Side-chain edits in a minibinder against Staphylococcus lysophospholipase

Our target is lysophospholipase from Staphylococcus, with this sequence: MNYIKYIHSVDGTTLYVKVNENVNSSANIIICHGLAEHLDRYDEISNYLQEKNFNIIRFDQRGHGRSGGKRTFYSNVNEIVEDLDAVINFTKEHYKGNIYLIGHSMGGYGSVLYSTKNPGKINGLIISGAVTRYNQKTFGDIDDTIDRNKYINYEIGEGVCSDTFELEKYRLDALTEKKVSYGLIYTVLEGVKGLVENAQYFDDNILILHGKDDGLVHYSDSLDFYKNISSSKKELHIYDGLQHEIFNERKKNKEIFSEIANWINNDLT

We start from this 82-residue minibinder: MKKAIEEVLGKEFLEKVKENVKDKEYFEQVLQKQFIIVKELKDYEGASEEEKKKILDQFIKNLKKYFDDEELYEEFAKKLTS

Predicted structure:
Amino acid sequence: MNYIKYIHSVDGTTLYVKVNENVNSSANIIICHGLAEHLDRYDEISNYLQEKNFNIIRFDQRGHGRSGGKRTFYSNVNEIVEDLDAVINFTKEHYKGNIYLIGHSMGGYGSVLYSTKNPGKINGLIISGAVTRYNQKTFGDIDDTIDRNKYINYEIGEGVCSDTFELEKYRLDALTEKKVSYGLIYTVLEGVKGLVENAQYFDDNILILHGKDDGLVHYSDSLDFYKNISSSKKELHIYDGLQHEIFNERKKNKEIFSEIANWINNDLT
Amino acid sequence: MKKAIEEVLGKEFLEKVKENVKDKEYFEQVLQKQFIIVKELKDYEGASEEEKKKILDQFIKNLKKYFDDEELYEEFAKKLTS
Repeated sequence: MNYIKYIHSVDGTTLYVKVNENVNSSANIIICHGLAEHLDRYDEISNYLQEKNFNIIRFDQRGHGRSGGKRTFYSNVNEIVEDLDAVINFTKEHYKGNIYLIGHSMGGYGSVLYSTKNPGKINGLIISGAVTRYNQKTFGDIDDTIDRNKYINYEIGEGVCSDTFELEKYRLDALTEKKVSYGLIYTVLEGVKGLVENAQYFDDNILILHGKDDGLVHYSDSLDFYKNISSSKKELHIYDGLQHEIFNERKKNKEIFSEIANWINNDLT
Repeated sequence: MKKAIEEVLGKEFLEKVKENVKDKEYFEQVLQKQFIIVKELKDYEGASEEEKKKILDQFIKNLKKYFDDEELYEEFAKKLTS
């Protein structure tokens, strides 16, 4: 059944974990959310995949939601990978079977970074609107001259989600973050430079999903990433008419959930 | 939620804190999310009281940057964890 757990990253940072458990599970899916959000925004996909006989492990990233750490802040590129490693180890300690990651946006970046640094440690990766190249300069041209501890306002804008109900829920959600540190921005951009330089060393099984009308992360990030990775099993789906948060675009999101479940099941056979 | 925060901190003390923190509007938003976290953690039965205290201390430290008055911060932190 569903339950909550507090675990600790390697540096002692508290991570809030929520598990949608299925006793007849065929595999385990870890969901990595994006910048400024939290795991409760993934209830619909988690419920759907739980009904498809998967265990679903969600966690709040450090500095987000109910997890510890300085709000929306990273000190270095390793922290997002170390946090994900802690959740993967928790999953292996509690559940048998294959492990798949679903990473959205910044969570997609973190998942790709993890997989690049730890080849073969997971069985497959699904990414959505993932920050892999920074082709669209959402934060402008950034150099690292501004104090990492300074914060900027983070407001959702055009191209995030066409579903106005989901946008309103996001805006009213007390657990979302409204400011982002330069420490986070610099760290993510540093990690993205590494992903660009090392794309040929990524070879895990991957399903790459991107809305064509994404206003935060241009879909060409995913085109370029797909082209440059060495995976023997790679798929790319670009969705006409969808924006950044494809899991929240209710006009098509259930089709996408079905595609994910089918992709995992095909990989299991 | 505002009323539940007043019940834990006391109305007069809460007003004193709000008048003496940086970025008052943003602080109030952060306080609301921390109150949700603290309440859920206090009701959580899967951890010892010492584990809960460690977790609460991390969340409360995130609020320290809004305070110039360290004595006010420490009184606030104590009331929030009691």

Every structure and every effect on binding here is computed, not measured.

1. As long as Y44L is included, the binder is predicted to underperform the starting design. Tyr44, in a binder loop, rests against the target's Ile4 and Tyr6 and hydrogen bonds to the backbone of Ile4. The mutant cannot be placed reliably on the target, so its contacts are unknown. Leucine has neither the ring nor the hydroxyl, and either loss could matter. We keep Tyr44.

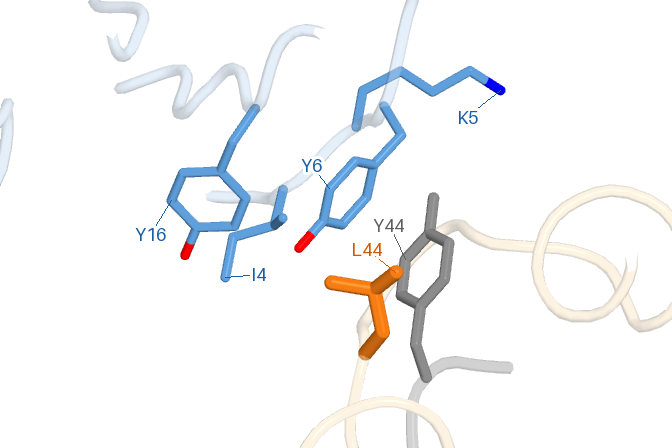
Y44L beside the target's Ile4, Lys5, Tyr6 and Tyr16, with the old side chain gray, the new one orange and target residues blue. Dashes in these pictures mark polar contacts in a single prediction; some don't hold up in repeat predictions, and the text doesn't count them.

2. The computed verdict on D23L/Q58H is reduced binding. The binder's Asp23, in a loop, forms a salt bridge with the target's Lys179. Its Gln58, on helix 4, hydrogen bonds to the target's Thr14 side chain and to the backbone at Gly12 and Thr14. Leucine removes the charge, and histidine may not reach the same partners. With paired edits and an uncertain pose, we cannot blame either one, and both are dropped.

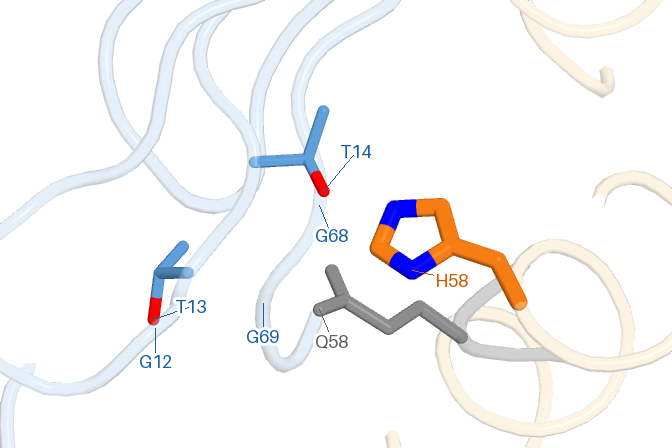
Q58H, laid onto the earlier design's pose, near the target's Gly12, Thr13, Thr14, Gly68 and Gly69.

3. For I37T/Y44N, predicted binding to the target is lower. Ile37, on binder helix 3, lies against the target's Arg66, while the binder's Tyr44 covers Ile4 and Tyr6 on a target strand. Both replacements are smaller and more polar, so they plausibly give up nonpolar contact, although we have no dependable structure to check. The starting design stays.

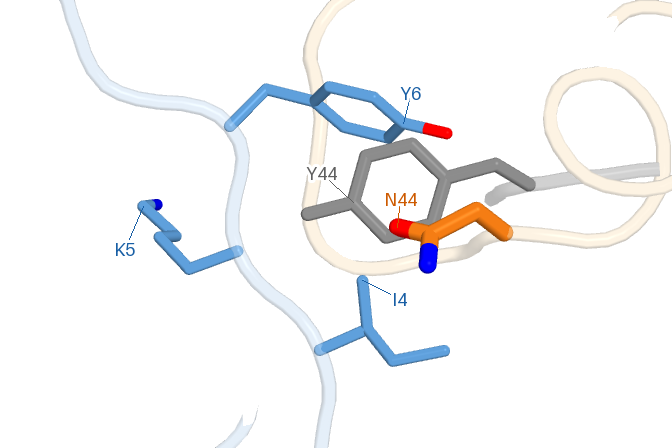
Y44N, overlaid on the earlier design's pose, with the target's Ile4, Lys5 and Tyr6.

4. Under K33Y, the modelled affinity of this binder moves downward. Lys33, on binder helix 3, meets a target loop, where it touches Ala174 and Leu175, hydrogen bonds to the Thr176 backbone and pairs with the charge of Glu177. The tyrosine's position is unresolved, but a rigid ring may fit this loop less well than a slender, flexible chain. We keep Lys33.

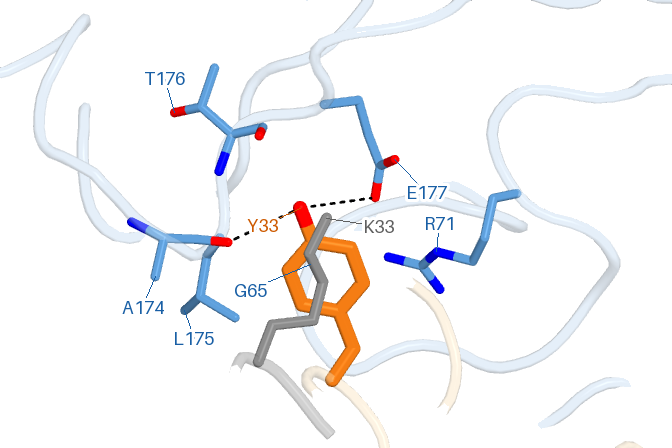
K33Y among the target's Arg71, Ala174, Leu175, Thr176 and Glu177.

5. With I37D/E40W included, the binder is expected to fall short of the starting design. The binder's Ile37 and Glu40, a turn apart on helix 3, both press against the target's Arg66, and Glu40 adds a salt bridge. Tryptophan cannot make that bridge, and aspartate puts a charge where a hydrocarbon sat. No trustworthy pose emerges, so these remain possible explanations. Neither edit is kept.

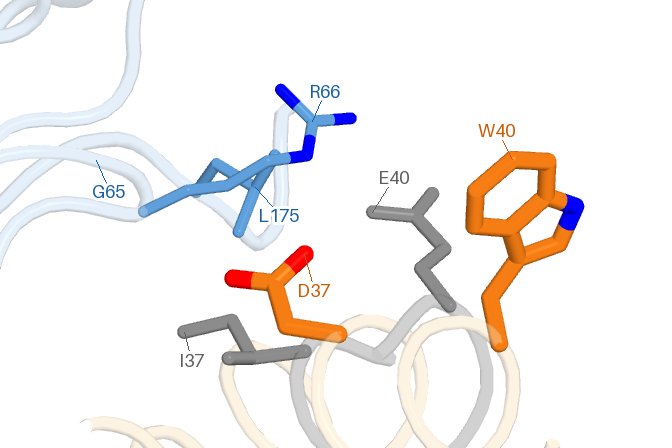
I37D/E40W, placed on the earlier design's pose, beside the target's Gly65, Arg66 and Leu175.

6. The verdict on Q58T is a reduction in predicted binding. Here the binder's Gln58 changes alone, so we can assign the loss to this position. Threonine can hydrogen bond, but it is shorter and branches close to the main chain. It probably cannot span the target's Gly12 and Thr14 as glutamine does, though the mutant's placement is uncertain. Gln58 stays.

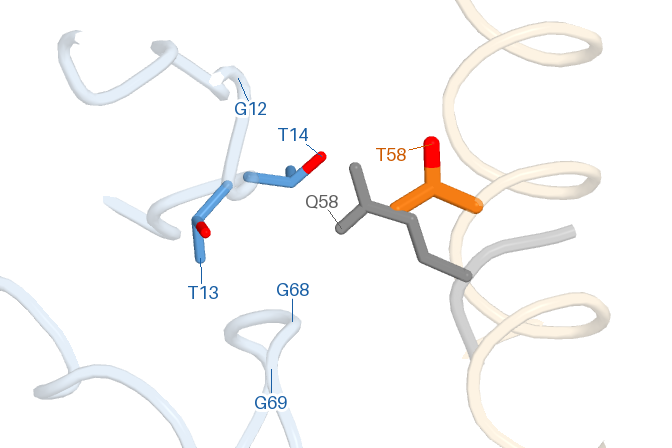
Q58T with the target's Gly12, Thr13, Thr14, Gly68 and Gly69.

7. For Y26R/L41S, computed binding is lower. On binder helix 3, Tyr26 leans on the target's Lys179, and Leu41 on the target's Tyr6. Arginine could bring a positive charge close to that lysine, and serine offers an aromatic ring little surface. Without a reliable pose or separate edits, we cannot tell which matters more. Both are set aside.

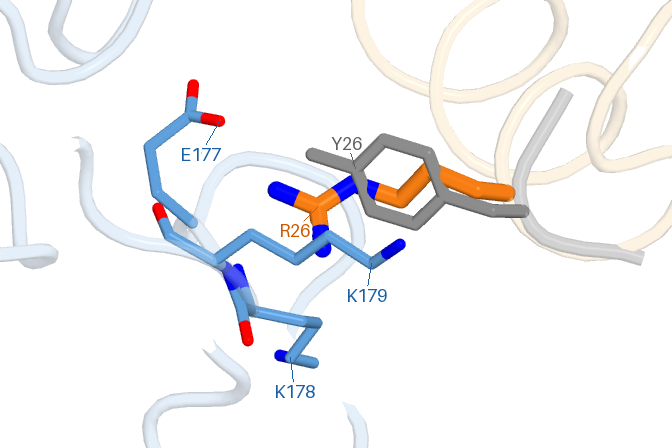
Y26R, superimposed on the earlier design's pose, near the target's Glu177, Lys178 and Lys179.

8. Under K33F/K79T, predicted affinity falls. Phenylalanine cannot reproduce the polar contacts of the binder's Lys33 with the target's Thr176 and Glu177. Lys79, on binder helix 5, has no consistent partner on the target. The resemblance to K33Y makes position 33 the likelier cause, but this mutant has no settled pose, and K79T could contribute. The starting design remains the best design so far.

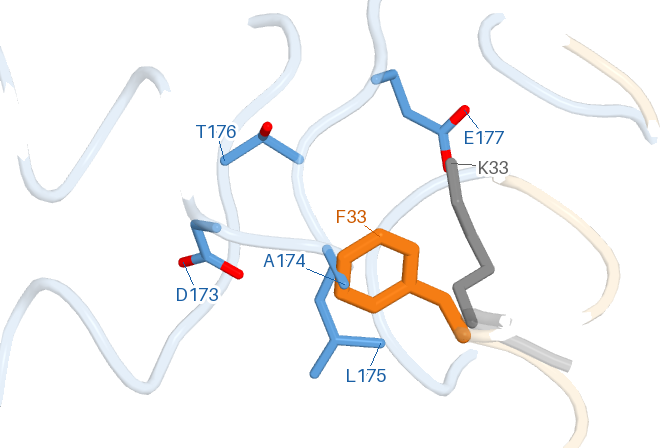
K33F, laid onto the earlier design's pose, alongside target residues Asp173 through Glu177.

9. As long as Y26L/K65E is included, the binder is predicted to outbind the starting design by a wide margin. The binder's Leu26 keeps contact with the target's Lys179 and also reaches its Tyr151. On binder helix 4, Lys65 only grazes Tyr151, whereas Glu65 forms a salt bridge with the target's Lys70. Elsewhere, the binder's Val30 and Gln58 gain packing against the target's Arg71 and Thr13, respectively. Its Asp23 loses the bridge to Lys179, and its Lys33 leaves Ala174. Better nonpolar fit and charge pairing could each help, and we carry both edits forward.

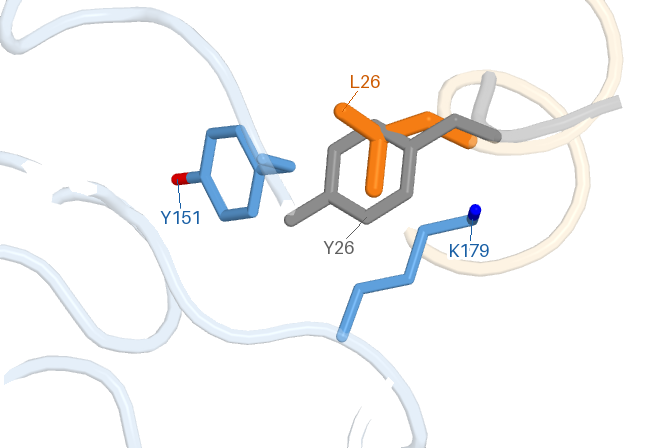
Y26L beside the target's Tyr151 and Lys179, with the old binder laid onto the new pose.

10. The modelled verdict on L41I is improved binding over the best design so far. Leucine and isoleucine at this helix 3 position both touch the target's Tyr6, so that contact alone does not explain the gain. Further away, the binder's Gln29 now meets the target's Lys179, and its Phe59 gains packing against the target's Thr14 and Arg66. The different branching may let the helices settle more snugly. We add Ile41 to Leu26 and Glu65.

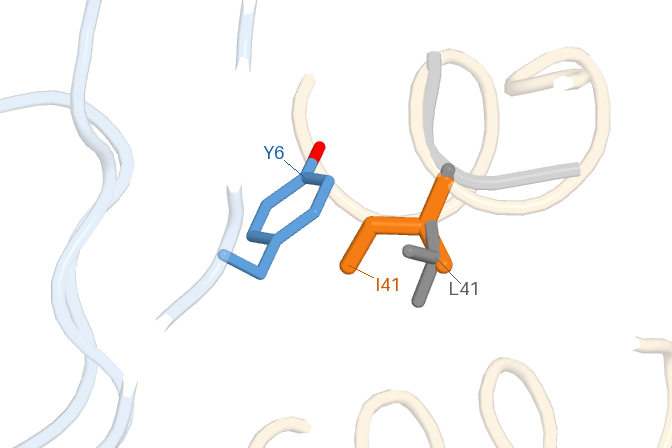
L41I next to the target's Tyr6.

11. For I37V/E65P, predicted binding to the target is higher. The binder's Val37, though smaller than isoleucine, still lies against the target's Arg66. Pro65 gives up the salt bridge to the target's Lys70 and finds no lasting contact, so that bridge appears dispensable here. Meanwhile, the target's Arg71 gains packing from the binder's Lys33 and a hydrogen bond from its Gln34. A trimmed side chain or a proline-induced adjustment of helix 4 might allow this, but neither is tested alone. Both edits join the best design so far.

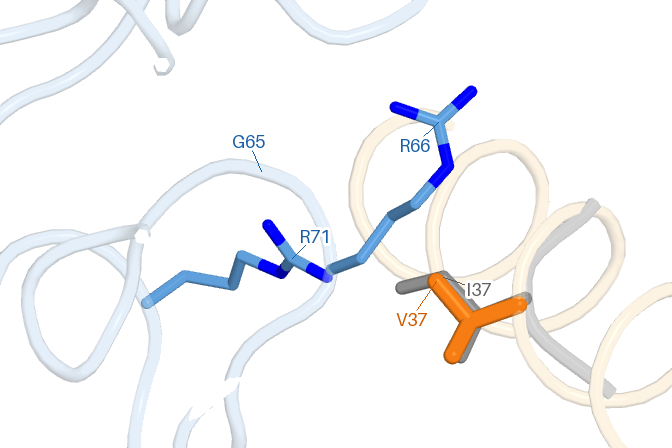
I37V with the target's Gly65, Arg66 and Arg71.

12. Under E40D/F59Q, the computed affinity moves sharply downward. The binder's Asp40 keeps the salt bridge to the target's Arg66 but loses glutamate's packing. Phe59, on binder helix 4, spreads across the target's Thr14, Arg66, Ser67 and Gly68, whereas Gln59 only hydrogen bonds to the Arg66 backbone. The binder's Glu25 also stops packing against the target's Lys179, and its Gln58 loses the bond to Gly12. Polar contacts seem a poor substitute for the lost surface, and we keep neither edit.

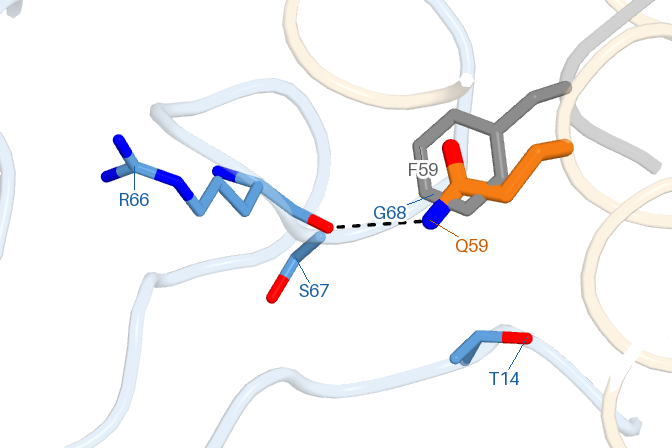
F59Q near the target's Thr14, Arg66, Ser67 and Gly68.

13. With L26D/K33I included, the binder is expected to fall far behind the best design so far. The binder's Asp26 touches the target's Arg71, leaving the Tyr151 and Lys179 patch that leucine covers. Its Ile33 keeps contact with the target's Leu175 but trades Arg71 and Glu177 for Arg66. The whole binder sits differently, which suggests that one or both of the replaced side chains help set its orientation. We retain Leu26 and Lys33.

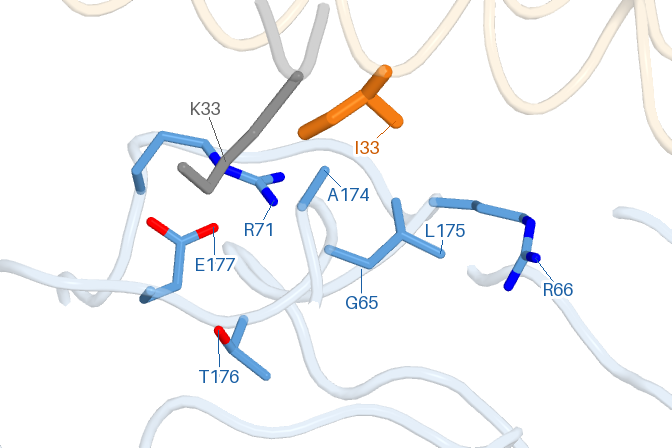
K33I among the target's Arg66, Arg71, Leu175 and Glu177.

14. The verdict on K33R/Q58S is greatly reduced predicted binding. The binder's Arg33 hydrogen bonds to the target backbone at Ala174 and Thr176 and forms a salt bridge with Glu177, but its charge sits close to the target's positive Arg71. The binder's Ser58 keeps the hydrogen bond to the target's Thr14 side chain, while losing the backbone bonds and the Thr13 packing. The binder's Gln29 and Gln34 also let go of Lys179 and Arg71, respectively. Repulsion and shorter reach may outweigh the new bonds, so both edits are dropped.

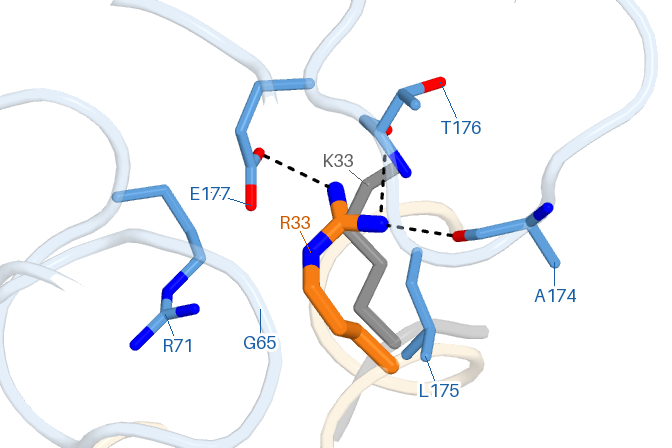
K33R beside the target's Arg71, Ala174, Thr176 and Glu177.

The best design overall is mutant 11, which carries Y26L/I37V/L41I/K65P and is predicted to bind far better than the start. Its modelled interface is a confident one, and this is its sequence: MKKAIEEVLGKEFLEKVKENVKDKELFEQVLQKQFIVVKEIKDYEGASEEEKKKILDQFIKNLKPYFDDEELYEEFAKKLTS

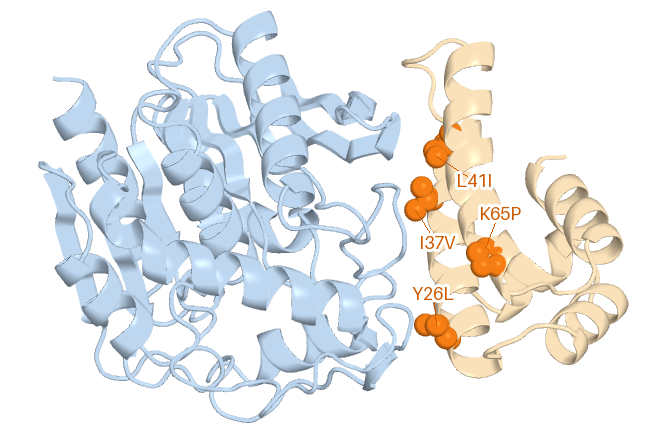
The whole final complex, with the target pale blue, the binder pale orange and the side chains that differ from the start as orange spheres.

So what does this target want? The predictions favor a binder whose helices 3 and 4 lay nonpolar surface against it, even against its long, charged side chains. That means Leu26 on the target's Tyr151 and Lys179, Val37 on Arg66, Ile41 on Tyr6, and the Phe59 ring across Thr14 and the Arg66 to Gly68 loop. Between the helices, the binder's Tyr44 supplies both a ring and a hydrogen bond at the target's Ile4.

At the polar positions, the predictions favor side chains long enough to pack as well: Gln58 along the target's Gly12 to Thr14, Glu40 against Arg66, and Lys33 among Arg71, Leu175 and Glu177. Binder position 65 needs no salt bridge.

They disfavor shortening Gln58, removing the Tyr44 ring or putting a ring at position 33. With less certainty, because the edits come in pairs, they also disfavor a charge at binder position 26, arginine or isoleucine at 33, polar residues at 37, 41 or 59, and aspartate or tryptophan at 40.